# A nanobody on the helical face of a DUF2285 protein

The surface this nanobody covers is mostly helical, with nonpolar side chains in the middle and polar groups around the rim. It belongs to a DUF2285 domain-containing protein from Sphingomonadaceae and takes in one face of a helix, a nearby loop and the end of the chain.

Target sequence: MPCTVFEVRRLAPEASVATRYDQQHFVTYARLLSAERAGADWREAASSILLCDVDRDPDGSRQCWESHLARAHWVVGA

Starting nanobody: QVQLVESGGGLVQAGGSLRLSCAASGSISNILRMGWYRQAPGKQRELVAAILVGDIIRYADSVKGRFTISRDNAKNTVYLQMNSLKPGDTAVYYCNLRRFKGQVIEDYWGQGTQVTVSS

Predicted starting complex, target first:
């Protein structure tokens, strides 16, 4: 079974500078932005991209998705 | 360590077209965003169009349907096709490239190219 090199945290960083986590997860950030542009439901993005168990923890999954999407916008866009 | 060379600006009549080019050279990797900003006198610099990581394209509302951004990956070059130009598009247009260099995010800017749209 191939291992994921970098685990997704419950919350993305909120630092005012880029972090190692950001550098390790910029592909994840790109996927989140692509899903957002495509109009994907947040539950599907959280489940398939961030690997959240939305059924077991919908509130935590929502927070995880929100924080990573906001971070993705900050890292990529101006 | 990254140089951006813009070209294609100039004077054009309202309703006309221009095509901007921006070639990137130097040590280029892990690009997060490449595209165009503009600044008119007395105004703040604003996004015009960009290609983001994951091939996501963003446009300012004011240019949607009139401007098209594209990229030639082999040449590390982005283009901005500007159609149906209006006097309000008059500005200095700057190429921008944002990337990771290690853990640091770096932004590079070209020197700018003037676009003037006459009435």
């Amino acid at each position: 079974m191939p291992c994921t090199v970098f685990e997704v945290r419950r919350l993305a960083p909120e630092a005012s500078v880029a972090t190692r986590y950001d550098q390790q997860h910029f592909v994840t950030y790109a996927r989140l932005l692509s899903a957002e542009r495509a109009g994907a439901d947040w539950r599907e993005a959280a489940s398939s991209i961030l690997l959240c168990d939305v059924d077991r923890d919908p509130d935590g999954s929502r927070q995880c998705w929100e924080s990573h999407l906001a971070r993705a916008h900050w890292v990529v866009g101006a | 360590q990254v140089q951006l060379v813009e070209s294609g600006g100039g004077l054009v009549q309202a309703g006309g077209s221009l095509r901007l080019s921006c070639a990137a050279s130097g040590s280029i990797s892990n690009i997060l965003r490449m595209g165009w900003y503009r600044q008119a006198p007395g105004k703040q610099r604003e996004l015009v169009a960009a290609i983001l990581v994951g091939d996501i394209i963003r446009y300012a509302d004011s240019v949607k349907g009139r401007f098209t951004i594209s990229r030639d990956n082999a040449k590390n070059t982005v283009y901005l096709q500007m159609n149906s130009l209006k006097p309000g598009d008059t500005a200095v247009y700057y190429c921008n490239l944002r990337r990771f260099k290690g853990q640091v995010i770096e932004d590079y800017w070209g020197q700018g190219t003037q676009v003037t749209v006459s009435s």

Numbering runs sequentially along each chain, without an antibody scheme. Every structure and binding change here is a computational prediction, not an observation. Each trial alters the working design, the best so far, and is compared with it.

## CDR3 and its surroundings

What happens when the binder's F100, which lies against target A18, D22, Q23, F26 and V75, gains a hydroxyl through F100Y? The variant outperforms the start in silico by a wide margin and becomes the working design. Y100 keeps only Q23 and F26, while CDR2 resettles: binder L52, V53 and I56 pick up target A30, V27 and R31, respectively, as some other contacts lapse. The benefit may come from how the whole nanobody sits.

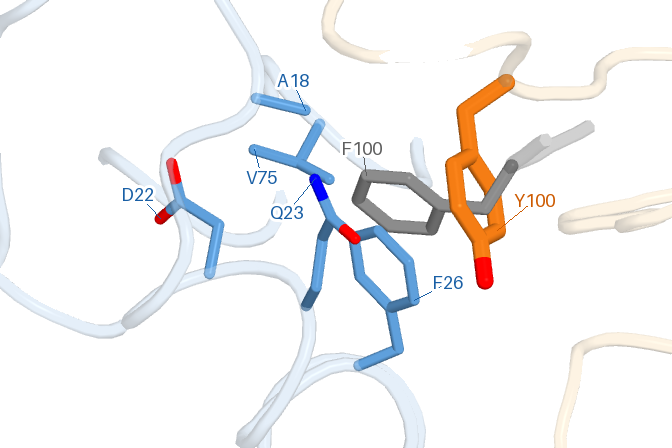
F100Y, with the old side chain gray, the new one orange, and target A18, D22, Q23, F26 and V75 blue. In every panel, a dashed line is a polar contact in that particular model; the description keeps to bonds found in a majority of the models.

Does E106Y matter, given that the binder's E106 has no lasting contact with the target? The computed result is about level, so glutamate stays. Tyrosine finds no steady partner either, which probably explains the indifference.

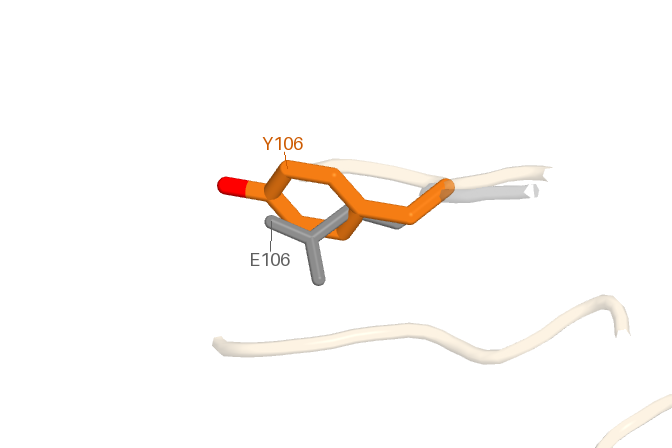
E106Y, with no target residue near enough to draw.

## CDR2 along the helix

The binder's V53 rests on target F26 and V27, so what does the extra carbon of V53I do? It underperforms in silico. I53 touches the same residues, and a new salt bridge between binder R58 and target E36 does not make up the difference. The space against the helix may suit a small side chain.

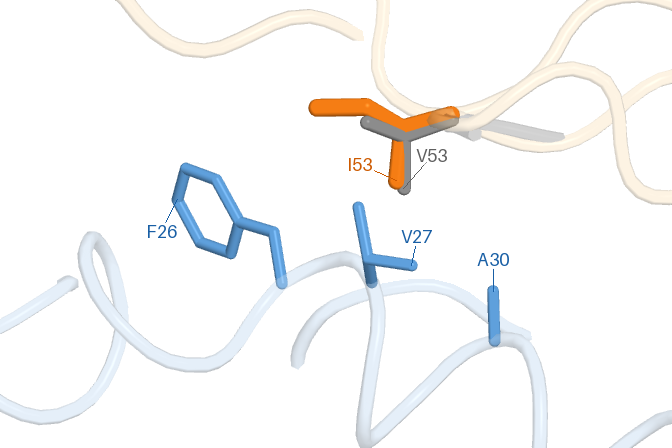
V53I beside target F26, V27 and A30.

How does L52N fare, putting an amide where the binder's leucine meets target A30, L33 and V76? In silico, it underperforms badly. N52 retains only V76, and binder K64 ends up near the similarly charged target R37. Asparagine is probably too short and polar for this greasy patch.

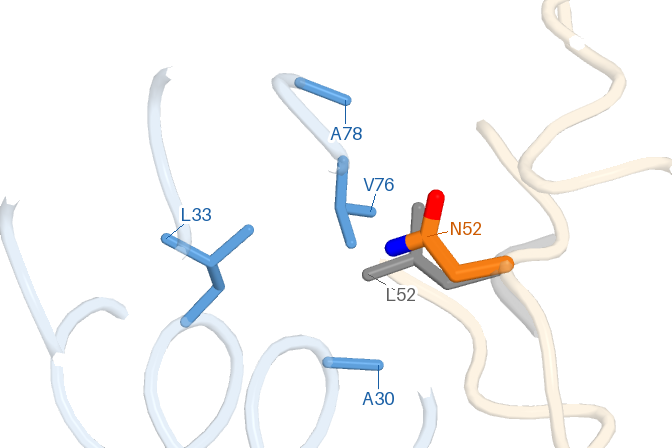
L52N among target A30, L33, V76 and A78.

The binder's R58 lies against target L33 and R37, positive charge beside positive charge, so what follows from R58E? The change outperforms the working design in silico and is carried forward. E58 forms a salt bridge with R37, touches target S34 and hydrogen-bonds to its backbone, while binder R98 gains contact with target V76. Relief of charge repulsion is a likely reason.

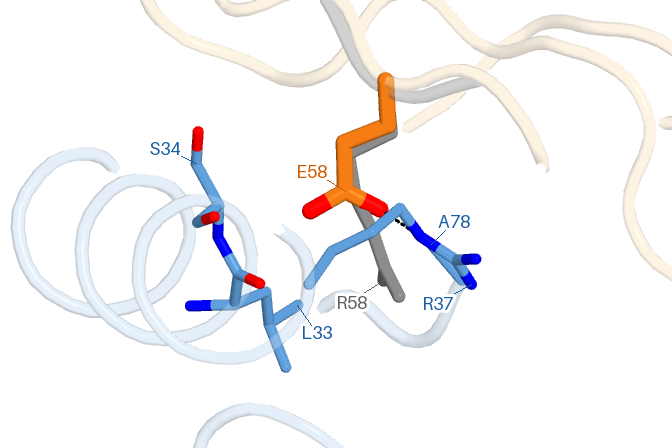
R58E with target L33, S34, R37 and A78.

## Around the target's tail and loop

What about L32Y+Y59F+R98Y+Q103M? Binder L32 touches target F26 and V75, and binder Y59 grazes target R37. The binder's R98 hydrogen-bonds to the backbone of target W74 and V75, and its Q103 lies along target V17 and A18. The combination underperforms heavily in silico, with no reliable placement on the target. Losing arginine's hydrogen bonds could contribute, but no single change can be blamed.

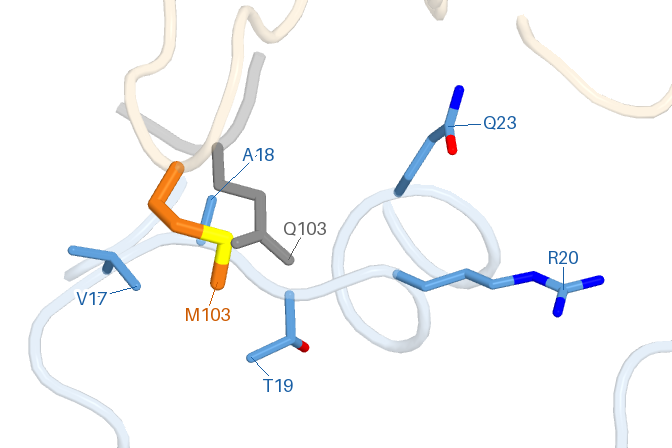
Q103M near target V17, A18, T19, R20 and Q23.

The binder's R33 hydrogen-bonds to the backbone of target V76 and touches G77, so how does R33Q compare? Glutamine underperforms in silico. It bonds to the backbone of target A78 instead, suggesting that the longer, charged arginine better suits the carbonyl groups where this helix ends.

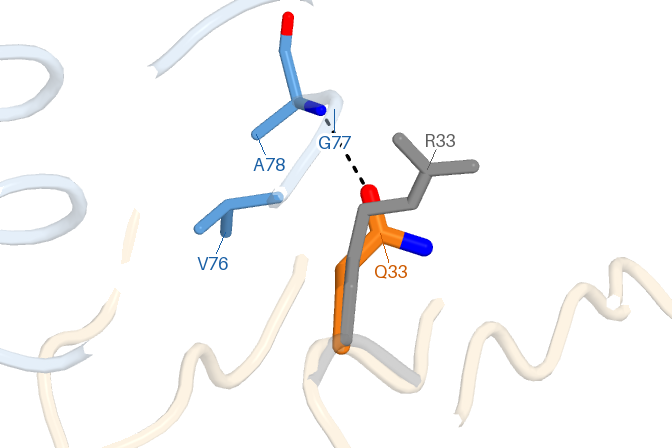
R33Q beside target V76, G77 and A78.

What does L52V do, shortening the binder side chain that spans target A30, L33 and V76 while keeping it nonpolar? This variant underperforms in silico. Like asparagine, valine holds only V76, though the penalty is smaller. Reach and nonpolar character both appear to count.

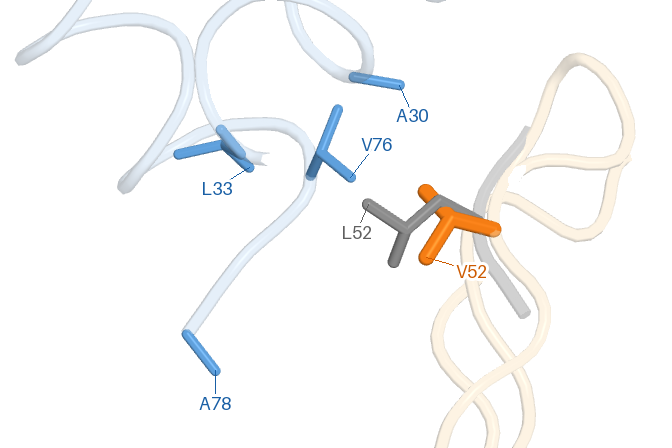
L52V among target A30, L33, V76 and A78.

Does length matter in Q103N, where the binder's glutamine touches target V17 and A18 and shares a backbone hydrogen bond with A18? The prediction hardly moves, and Q103 stays. N103 keeps V17 and the hydrogen bond, presumably because a bond between backbones does not need the longer side chain.

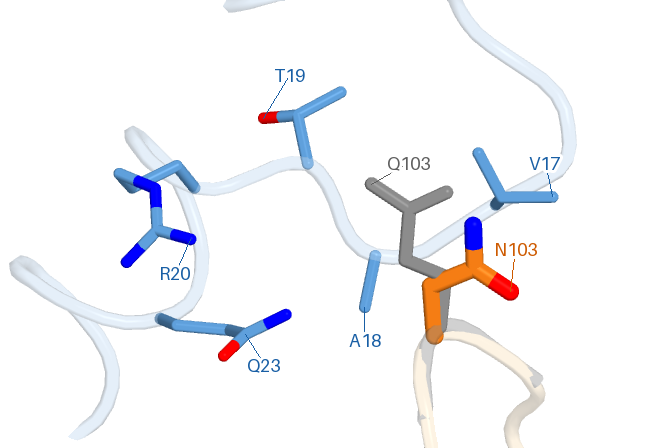
Q103N along target V17, A18, T19, R20 and Q23.

## Across the CDR loops

What comes of V53I+E58R+Q103G+V104E? On the binder, V53 touches target F26 and V27, E58 pairs with target R37, Q103 lines target V17 and A18, and V104 has no steady partner. The set underperforms sharply in silico. R58 now contacts target A78, I53 trades V27 for target A30, G103 only brushes A18, and E104 remains unengaged. The binder seems to shift, perhaps from renewed repulsion together with a looser CDR3.

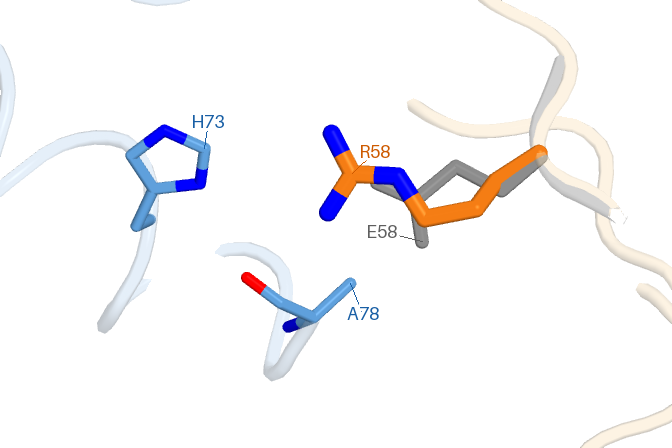
E58R near target H73 and A78, with the old binder laid onto the new pose.

How does the binder respond to R33A+L52T+Y100R+I105F? Its R33 and L52 both meet target V76, its Y100 touches target Q23 and F26, and its I105 sits against target A18, W74 and V75. It greatly underperforms in silico, and no convincing complex emerges. Polar and nonpolar contacts change together, so their effects cannot be separated.

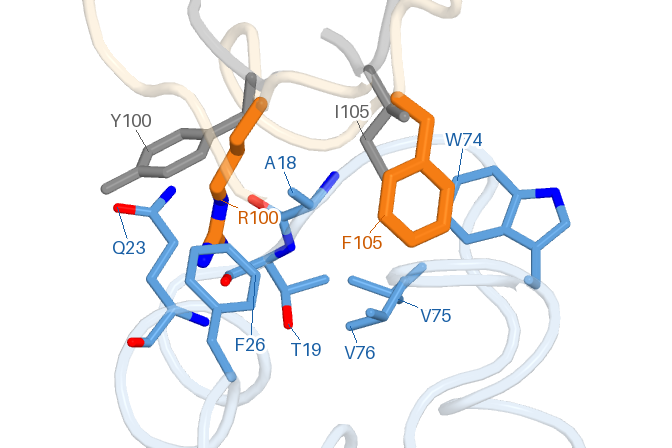
I105F and Y100R, laid onto the earlier design's pose, near target A18, Q23, F26, W74 and V75.

And R33S+V53M+Y100F+Q103D? These replace the binder residues facing, in order, target V76 and G77, F26 and V27, Q23 and F26, and V17 and A18. In silico the variant underperforms by a long way, leaving its position uncertain. Undoing the earlier tyrosine gain plausibly contributes, though the other changes may too.

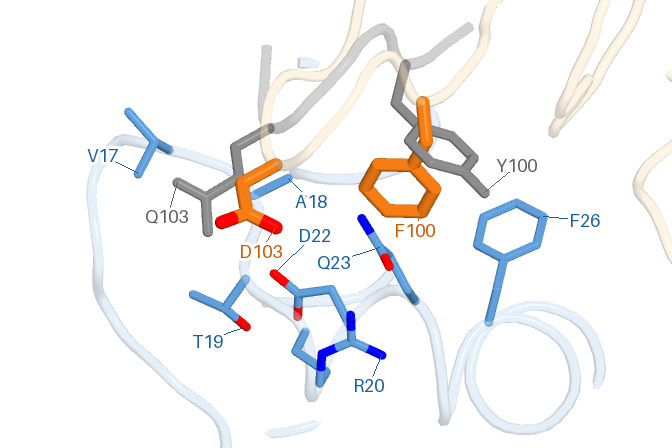
Q103D and Y100F near target V17, A18, R20, Q23 and F26.

## The nonpolar patch around target F26 and V75

The binder's L32 touches target F26 and V75, so what is the effect of trimming it with L32V? It underperforms severely in silico. V32 keeps F26 but loses V75, binder R33 exchanges packing against target G77 for a hydrogen bond to its backbone, and binder E58 stops packing against target S34. Leucine's reach or shape may help seat the binder, although these modest shifts do not fully explain so large a drop.

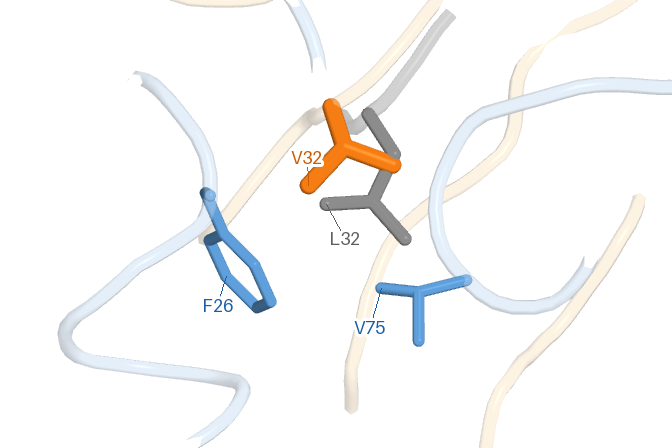
L32V beside target F26 and V75.

What if V53Y puts a ring where the binder's valine meets target F26 and V27? Tyrosine underperforms by a large margin in silico. It keeps both neighbours, but binder R33 moves its hydrogen bond from target V76 to G77, and binder E58 lets go of target S34. Together with V53I, this suggests that added bulk here is increasingly hard to accommodate.

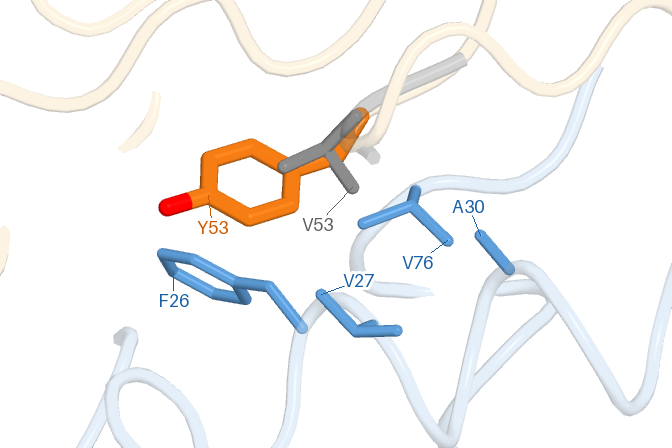
V53Y with target F26, V27, A30 and V76.

Where does R33M+L52Y+Q103F+I105A lead? Binder R33 bonds to target V76, binder L52 spans target A30, L33 and V76, and binder Q103 and I105 share target A18, with I105 also reaching W74 and V75. The result strongly underperforms in silico and cannot be placed with confidence. A lost hydrogen bond, crowding at binder position 52 and a gap at 105 are all possible causes.

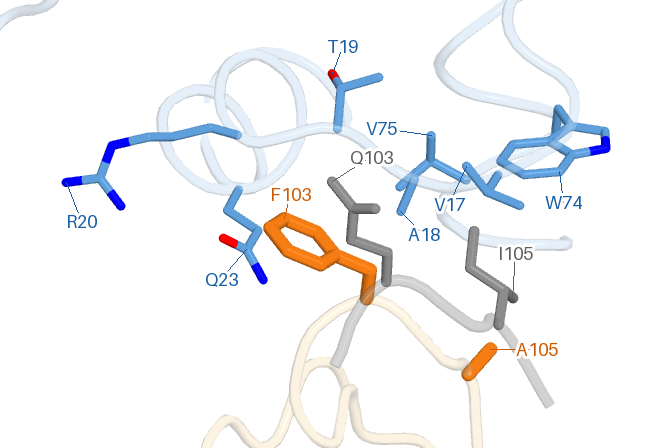
Q103F and I105A near target V17, A18, Q23, W74 and V75.

## The rim and neighbouring positions

How does V53I+E58R+Y100Q+Q103G perform? Binder V53 and Y100 flank target F26, binder E58 pairs with target R37, and binder Q103 follows target V17 and A18. The set underperforms in silico. I53 keeps valine's contacts, Q100 still touches F26 and G103 retains the backbone bond, but R58 puts positive charge back beside R37. Binder R33, R98 and I105 also lose some packing. Repulsion fits the earlier result at position 58, though it is not isolated here.

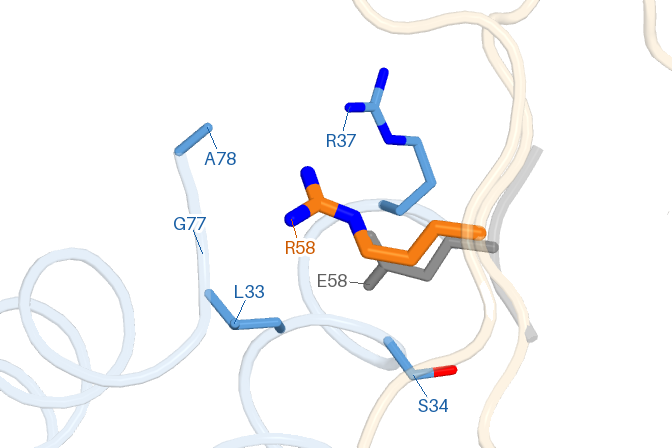
E58R with target L33, S34, R37, G77 and A78.

Does M34V register, when the binder's M34 has no consistent target contact? The two designs perform much alike in silico, so methionine remains. Valine makes no steady contact either, and a new hydrogen bond between binder E58 and target S34 brings no evident benefit.

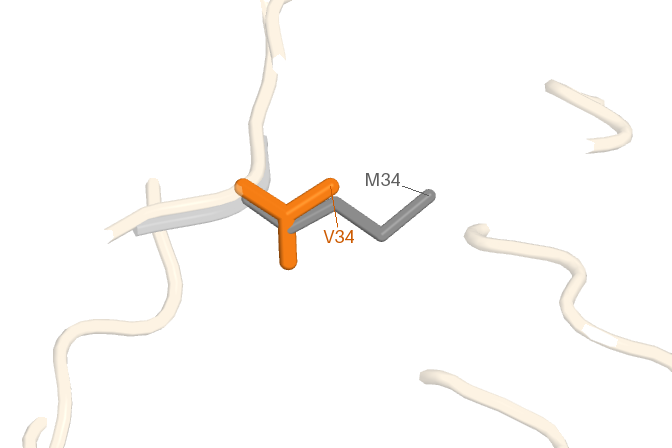
M34V, with no target residue within drawing range.

What happens with M34V+E58I+K101I+Q103N? Binder M34 and K101 lack steady partners, binder E58 engages target S34 and R37, and binder Q103 touches target V17 and A18. Together the changes outperform the working design in silico, and all are kept. I58 lies against S34 and R37 without a salt bridge, N103 holds V17 and the A18 backbone bond, V34 and I101 make no steady contact, and binder Y100 loses target Q23.

The salt bridge thus looks dispensable, perhaps because isoleucine also avoids repulsion and can rest on arginine's nonpolar stem. M34V and Q103N are each neutral alone, which points toward E58I, K101I or a joint effect.

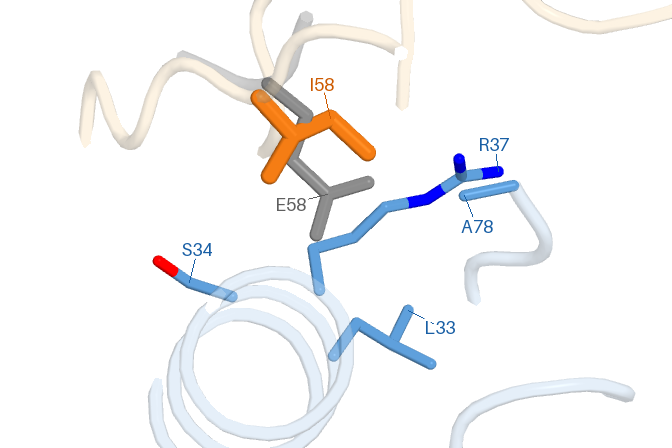
E58I with target L33, S34, R37 and A78.

The binder's Y100 now touches only target F26, so what does Y100D do? It underperforms drastically in silico, yielding no dependable bound arrangement. A short, charged aspartate is probably a poor substitute for a ring lying against phenylalanine.

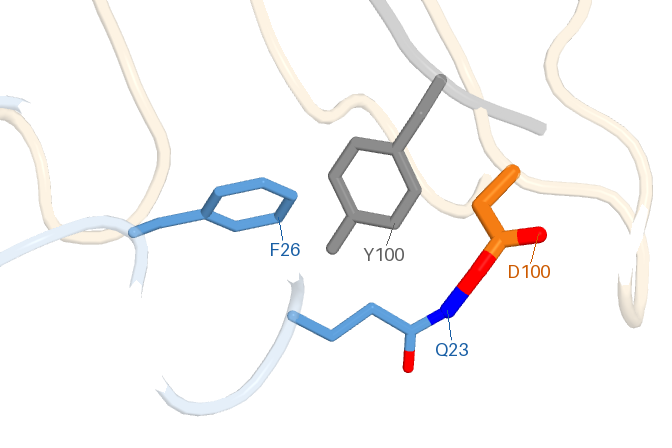
Y100D beside target Q23 and F26.

## The whole interface

The best design carries M34V+E58I+F100Y+K101I+Q103N. It far outperforms the start in silico, and its interface is predicted with confidence.

Final sequence: QVQLVESGGGLVQAGGSLRLSCAASGSISNILRVGWYRQAPGKQRELVAAILVGDIIIYADSVKGRFTISRDNAKNTVYLQMNSLKPGDTAVYYCNLRRYIGNVIEDYWGQGTQVTVSS

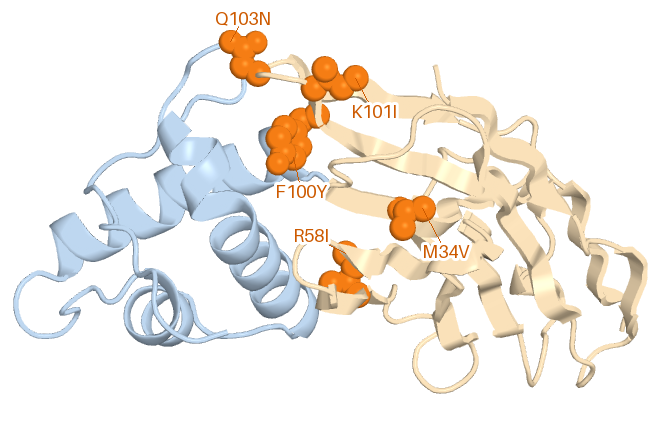
The final complex, with the target pale blue, the binder pale orange and side chains that differ from the start as orange spheres.

The predictions favor a closely sized cover for the target's nonpolar centre. Around target F26, that means leucine at binder position 32, a small valine at 53 and tyrosine at 100. Leucine at binder position 52 links target A30 and L33 to V76. Binder I105 covers target A18, W74 and V75, though it is never tested alone.

At the edges, they favor hydrogen bonds to the target's backbone. Binder R33 reaches target V76, and binder R98, also untested alone, reaches target W74 and V75. Binder position 103 pairs its own backbone with target A18 and accepts glutamine or asparagine. Opposite target R37, binder position 58 does well with glutamate or, alongside other changes, isoleucine.

The binder changes to avoid, by these predictions, are positive charge at 58, shorter side chains at 32 or 33, short or polar ones at 52, extra bulk at 53 and aspartate in place of the ring at 100.